Student: A loop phenylalanine, flanked by prolines and other aromatic residues, marks this site on 3-hydroxyacyl-[acyl-carrier-protein] dehydratase FabZ.

The target is: MSTLTDVNTDNASSTNPKQSDTNPSNKAVLTLEEIQKILPHRYPFALVDRIIEYVPGKLAVGIKNVTFNEPYFQGHFPGRPIMPGVMIVEAMAQVGGIVLTQLPDDMDGNLFVFAGIDKIRFRRPVVPGDQLVMKTELLSIKRRRFGKMQASALVNGERVTEGELMFSLVD

The starting 66-residue minibinder is: SEVDEAIAAFRAEAERLAKSPDKDAKLKFVHRVLAYIGRQDDDASGMKTYFATRDQLMALMNRQRQ

Predicted starting complex, target first:
Amino acid sequence: MSTLTDVNTDNASSTNPKQSDTNPSNKAVLTLEEIQKILPHRYPFALVDRIIEYVPGKLAVGIKNVTFNEPYFQGHFPGRPIMPGVMIVEAMAQVGGIVLTQLPDDMDGNLFVFAGIDKIRFRRPVVPGDQLVMKTELLSIKRRRFGKMQASALVNGERVTEGELMFSLVD
Amino acid sequence: SEVDEAIAAFRAEAERLAKSPDKDAKLKFVHRVLAYIGRQDDDASGMKTYFATRDQLMALMNRQRQ
Repeated sequence: MSTLTDVNTDNASSTNPKQSDTNPSNKAVLTLEEIQKILPHRYPFALVDRIIEYVPGKLAVGIKNVTFNEPYFQGHFPGRPIMPGVMIVEAMAQVGGIVLTQLPDDMDGNLFVFAGIDKIRFRRPVVPGDQLVMKTELLSIKRRRFGKMQASALVNGERVTEGELMFSLVD
Repeated sequence: SEVDEAIAAFRAEAERLAKSPDKDAKLKFVHRVLAYIGRQDDDASGMKTYFATRDQLMALMNRQRQ
């Protein structure tokens, strides 16, 4: 006779944090307000609208809705607005900052600053009306001070930018 | 070069503005630099300008430290 006394290993932790299953349904893992408690960036440098996937210390996926009201469209370009590639890189770096800022052993608010880029490719123009989906993934941390991350940005599932981002710890 | 001169001018003005309480002047300046960077899109010059000024521009606009 089988007994019904099976051990339920989930009996005390039914509220586990989990990855979002609704990519990219606008469901936030971190809302903008929560991002702003973590990152210091404000208008016009608050370039990440939501985090939609987040594994602390490993990776994050963030989104940005590109609109014509962004300040770099004032001169870029008359009659043909295109998001500057360096601003896409900055947006990806801010997603990366979420990964690094929340490392478990960094309690005192130490800063990783964006220190460089490598292997950056811009594959397609990004225009108002596009939604950037940006993934950053930690590749390595050297000497507990230098982080390297793989970064990519997609619009409608197609890669528009990719490369490596480098961060360093500021004392 | 023209880019090096622009960077030097931007950095000097950012230093002056960092001491000012005038948030509108800071925002107008930041918009002006971003427009300049935009004209340099995908160019080594635009990247150079942005990375040379990024920390100062963000400091003008970021959340004040407690």

How do they meet?

Tutor: The binder's second and third helices surround that residue, the target's Phe45, and the third also reaches target Glu90. All structures and binding effects here are computed, not measured.

Student: The first round swaps binder residues in a loop and the third helix. What does D42M+Y50K do?

Tutor: Predicted binding is much weaker, with no reliable pose. Binder Asp42 has no steady contact, but Tyr50 rests on target Val86 and hydrogen-bonds to Glu90. Lysine probably cannot replace that ring, though neither swap is tested alone.

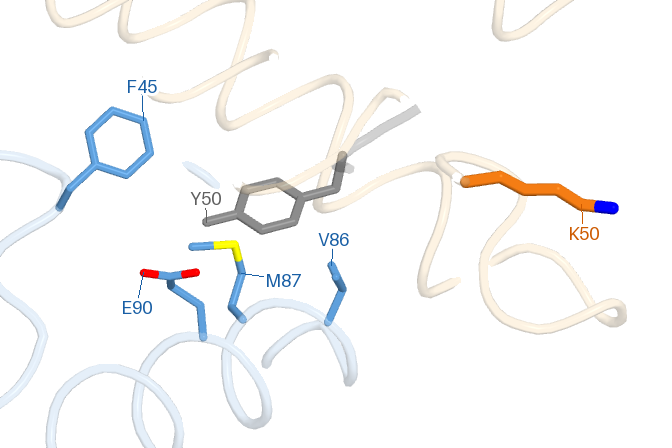
Y50K is overlaid on the earlier pose, old side chain gray and new orange, with target Val86 and Glu90 blue. Dashes in these pictures mark polar contacts in a single prediction; only those that persist from model to model count as bonds in the text.

Student: And M61V+N62F, where the third helix ends?

Tutor: Predicted binding is weaker. Binder Met61 lies against target Pro44 and Phe45, whereas valine only grazes that loop. Phenylalanine keeps asparagine's contact with target Pro40 and adds His41, but the pair obscures which swap hurts.

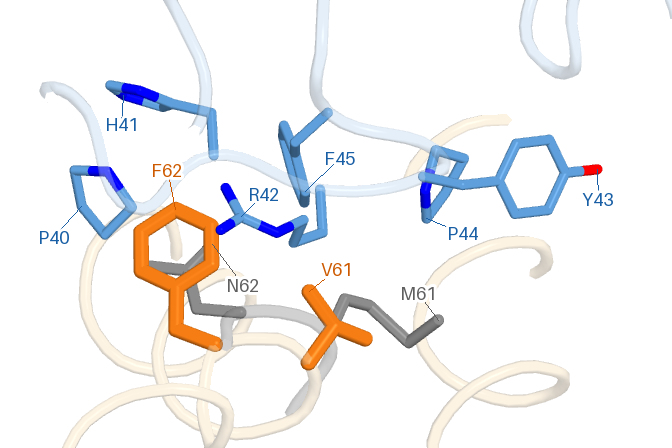
M61V+N62F is shown along target Pro40 through Phe45.

Student: What about D42G+R54N?

Tutor: Predicted binding is much weaker, and the binder's placement becomes uncertain. Its third-helix Arg54 forms a salt bridge with target Glu90 and leans on Phe114. Short, neutral asparagine likely does neither, while glycine may loosen the binder's loop.

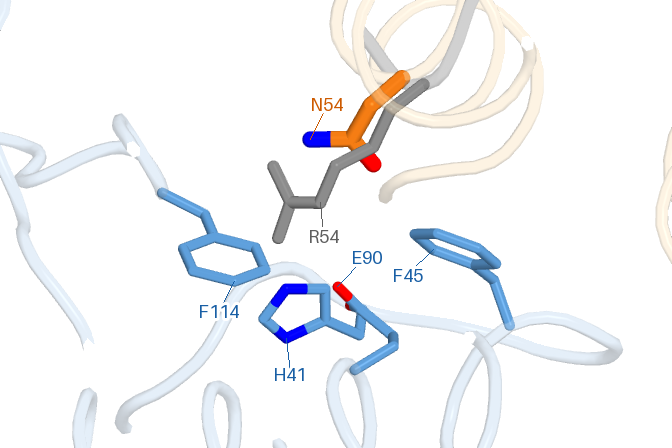
R54N appears with target Glu90 and Phe114.

Student: How does K28R+M58F fare?

Tutor: Predicted binding is much stronger, and this becomes the working design. Binder position 28 makes no steady contact either way. On the third helix, Phe58 keeps methionine's contacts with target His41 and Phe45 but leaves Glu90, while binder Asn62 gains a hydrogen bond to the target's Arg42 backbone. A rigid ring among rings plausibly helps, though its share isn't isolated.

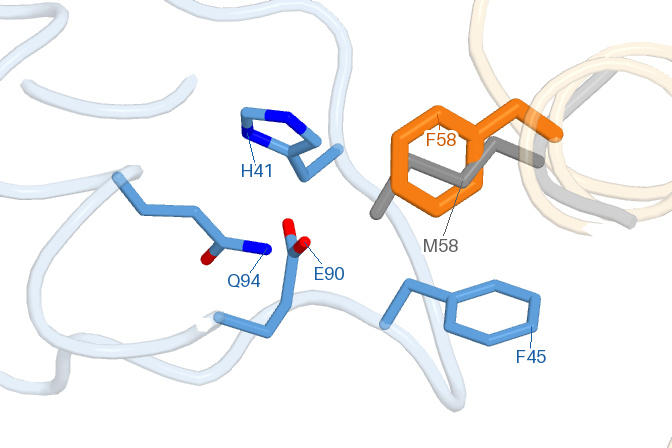
M58F sits beside target His41, Phe45 and Glu90.

Student: What of D41P, in the loop between those helices?

Tutor: It weakens predicted binding. Both side chains merely brush target Phe77. Contacts shift elsewhere, with binder Val30 losing target Phe45, so proline may act indirectly by stiffening the loop.

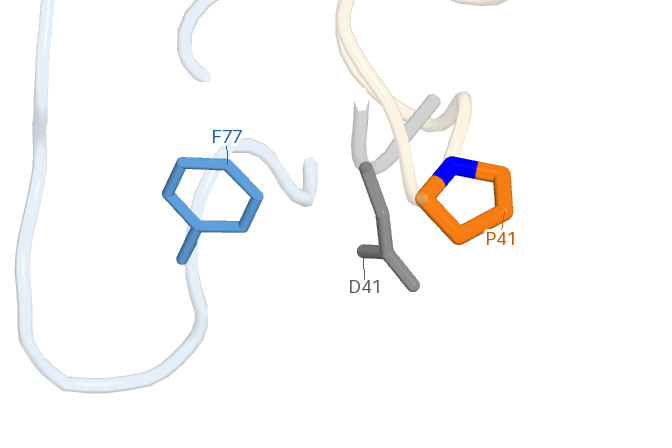
D41P is drawn near target Phe77.

Student: And L34Y+D43M?

Tutor: Predicted binding is far weaker, without a dependable pose. The binder's second-helix Leu34 nestles among target Phe45, Pro71 and Met87, where tyrosine may be too large and polar. Replacing binder Asp43, which touches target Phe122, could also contribute.

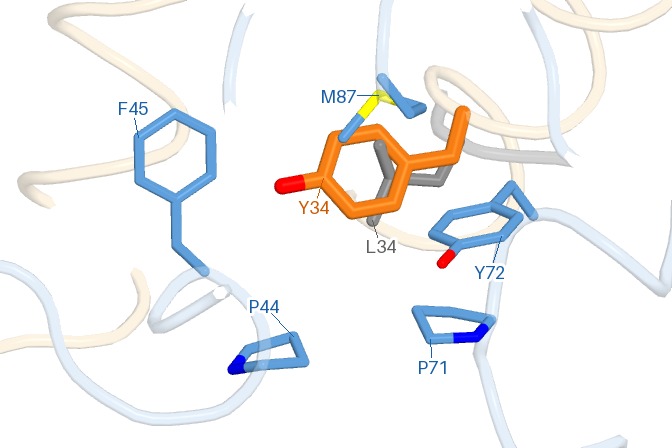
L34Y appears among target Phe45, Pro71 and Met87.

Student: What happens with L34F+R63D?

Tutor: Again, predicted binding is much weaker. Binder Phe34 keeps leucine's partners and adds target Pro44. In the binder's tail, Asp63 loses arginine's packing and its backbone hydrogen bond to target Pro40, although its charge should suit target Arg42. Either a detached tail or crowding by the ring could be responsible.

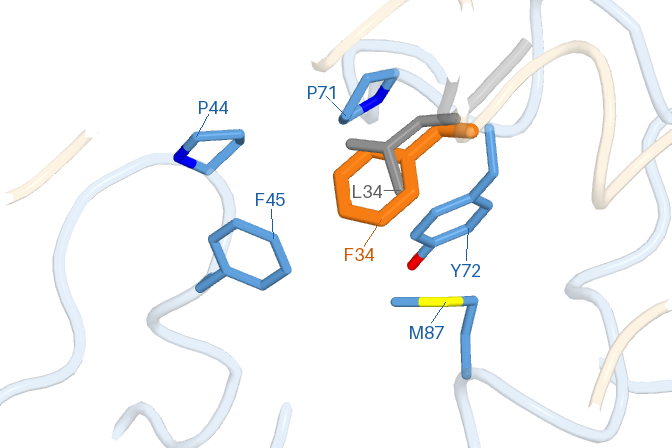
L34F is shown with target Pro44, Phe45, Pro71 and Met87.

Student: And D41P+L57M?

Tutor: The pair gives weaker predicted binding. Third-helix position 57 touches target Phe45 as leucine or methionine, and proline still skims target Phe77. D41P alone already hurts this design, so methionine's effect is unclear.

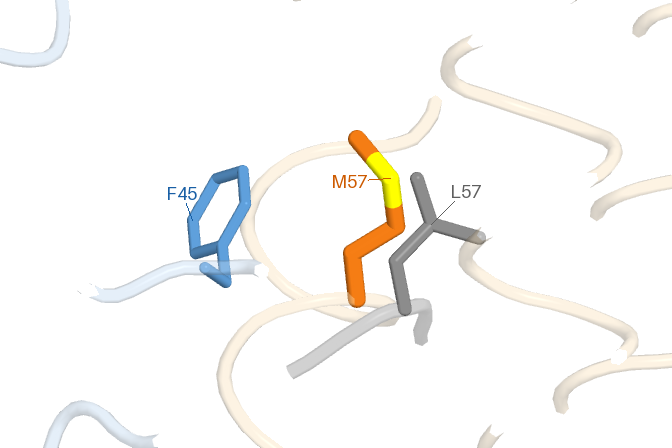
L57M lies beside target Phe45.

Student: How about A35Q+R65T, in the second helix and tail?

Tutor: Predicted binding is weaker. Glutamine touches target Gln74 just as alanine does, and threonine loses arginine's faint contact with target Gly109 and Leu111. These small differences don't clearly explain it.

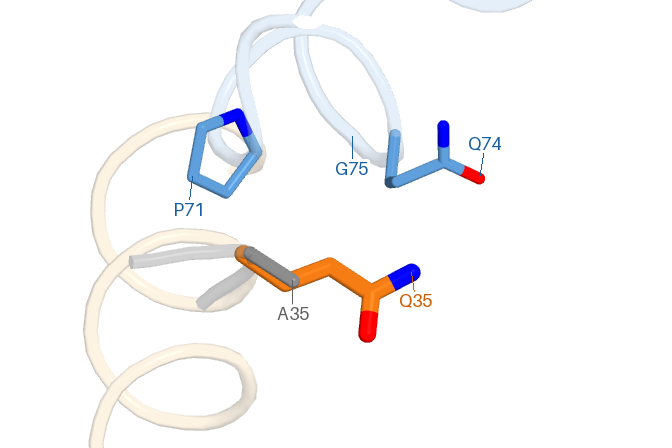
A35Q appears with target Pro71, Gln74 and Gly75.

Student: What does M61V+N62F do now that the binder carries Phe58?

Tutor: It makes predicted binding much weaker. Valine keeps target Phe45 but loses Pro44. Phenylalanine spreads across that loop, yet gives up asparagine's hydrogen bond to target Arg42, and binder Arg63 loses its bond to target Pro40. Extra packing seems a poor trade for those bonds.

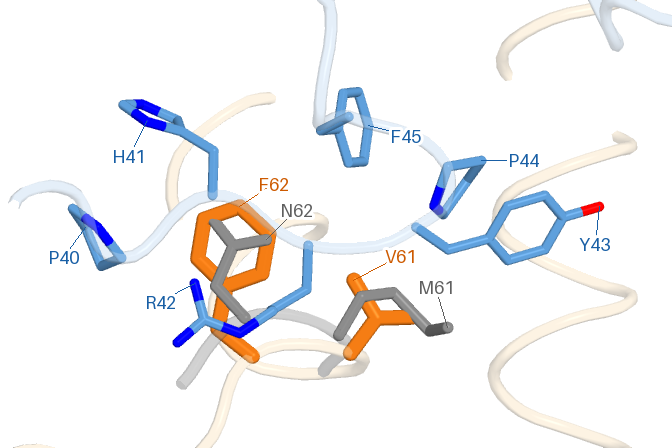
M61V+N62F is drawn with target Pro40, His41, Arg42 and Phe45.

Student: And M61V alone?

Tutor: Predicted binding is stronger, so valine joins the working design. It drops target Pro44 and keeps Phe45, while binder His31 reaches the former and Tyr50 the latter. A smaller side chain may let the helices settle closer. This also implicates N62F in the previous round.

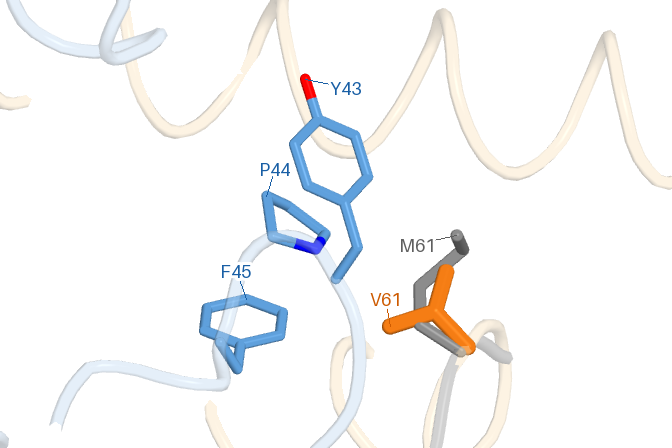
M61V sits near target Tyr43, Pro44 and Phe45.

Student: What comes of H31L+D41P?

Tutor: Predicted binding is stronger, and both swaps carry forward. On the second helix, leucine gives up histidine's hydrogen bond to target Tyr43 but still covers Pro44 and Pro71, whose nonpolar rings should suit it. Binder Pro41 only brushes target Phe77 and hurts an earlier design, so leucine is the likelier contributor, though untested alone.

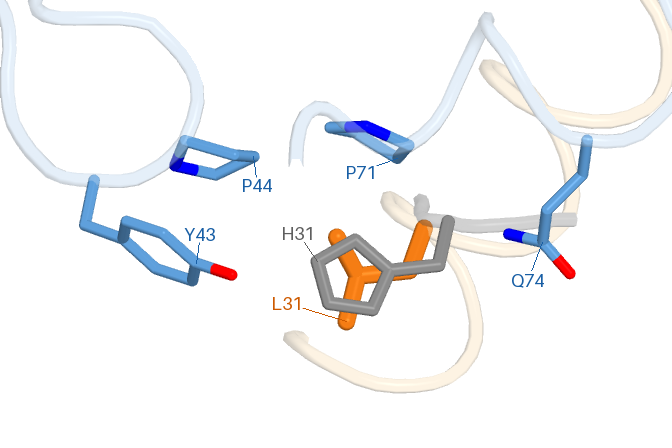
H31L appears with target Tyr43, Pro44 and Pro71.

Student: And L31P+A35E, both in that helix?

Tutor: Predicted binding becomes much weaker. Proline retains leucine's partners, and glutamate adds target Gly75 to Gln74, but binder Leu27 and Leu34 lose target Pro44. Proline may distort the helix, since it cannot donate a backbone hydrogen bond. Glutamate's share is unknown.

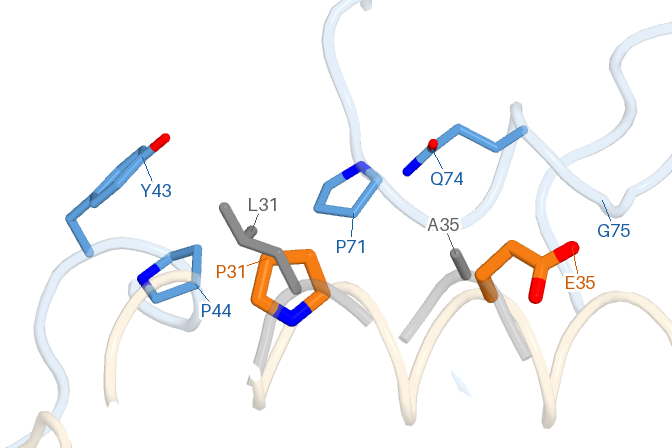
L31P+A35E is shown with target Pro44, Pro71, Gln74 and Gly75.

Student: What about restoring methionine with V61M?

Tutor: That leaves predicted binding much weaker. Methionine regains target Pro44, but binder Leu27 loses it and Tyr50 loses target Phe45. Here the longer side chain seems to hold other interface residues away.

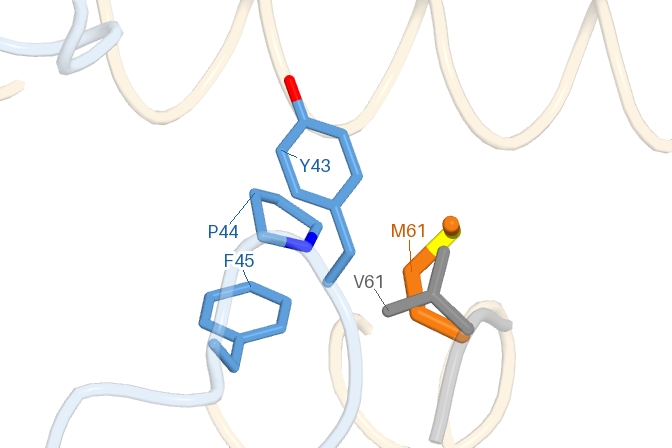
V61M lies beside target Pro44 and Phe45.

Student: How does L31Y+D43N do?

Tutor: Predicted binding is far weaker. Tyrosine restores the hydrogen bond to target Tyr43, but binder Val30 and Leu34 lose target Phe45, perhaps displaced by its bulk. Asparagine also drops aspartate's light contact with target Gly85 and Phe122, so both swaps may matter.

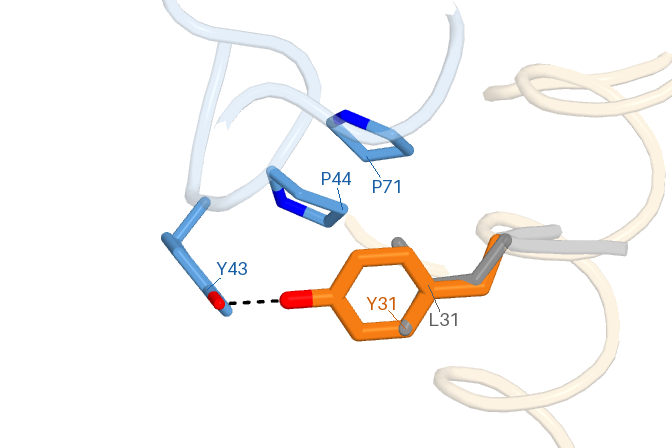
L31Y is drawn with target Tyr43, Pro44 and Pro71.

Student: And G38L+V61L?

Tutor: Predicted binding is much weaker, and no convincing pose emerges. The backbone of the binder's second-helix Gly38 hydrogen-bonds to target His76, a close approach that leucine could block. The other leucine may crowd valine's place against target Phe45.

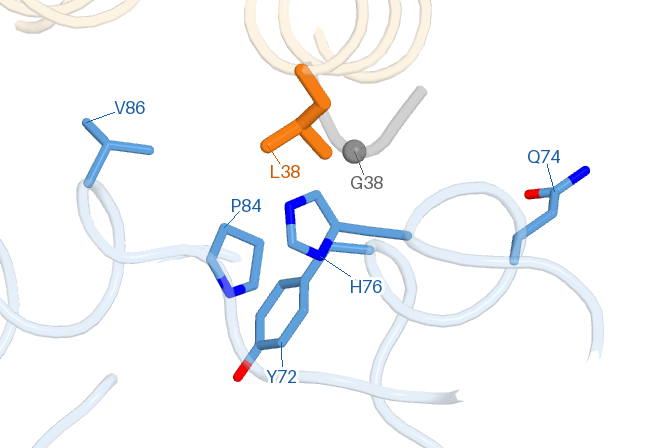
G38L appears among target Gln74, His76, Pro84 and Val86.

Student: Which design is best overall?

Tutor: The one carrying K28R+H31L+D41P+M58F+M61V, with much stronger predicted binding than the start and a confidently modelled interface.

Its sequence is: SEVDEAIAAFRAEAERLAKSPDKDAKLRFVLRVLAYIGRQPDDASGMKTYFATRDQLFALVNRQRQ

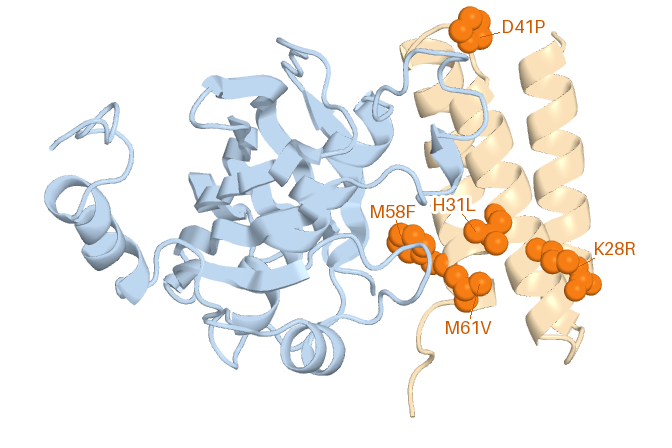
The final complex shows the target in pale blue and the binder in pale orange, with changed side chains as orange spheres.

Student: So what does this target want from a binder?

Tutor: The predictions favor a closely fitted nonpolar surface around target Pro44, Phe45 and Pro71: binder leucines at 27, 31, 34 and 57, valines at 30 and 61, and phenylalanine at 58. Binder Met47 and Phe51 cover the patch around target Val86.

They also favor keeping the binder's polar anchors: Tyr50 and Arg54 to target Glu90, Gly38 to target His76, and Asn62 and Arg63 to the target's loop backbone. They disfavor methionine at 61 once Phe58 is present, and phenylalanine at 62. With less certainty, since those swaps come in pairs, they argue against rings at 34, bulk at 38, proline or tyrosine at 31, and aspartate at 63.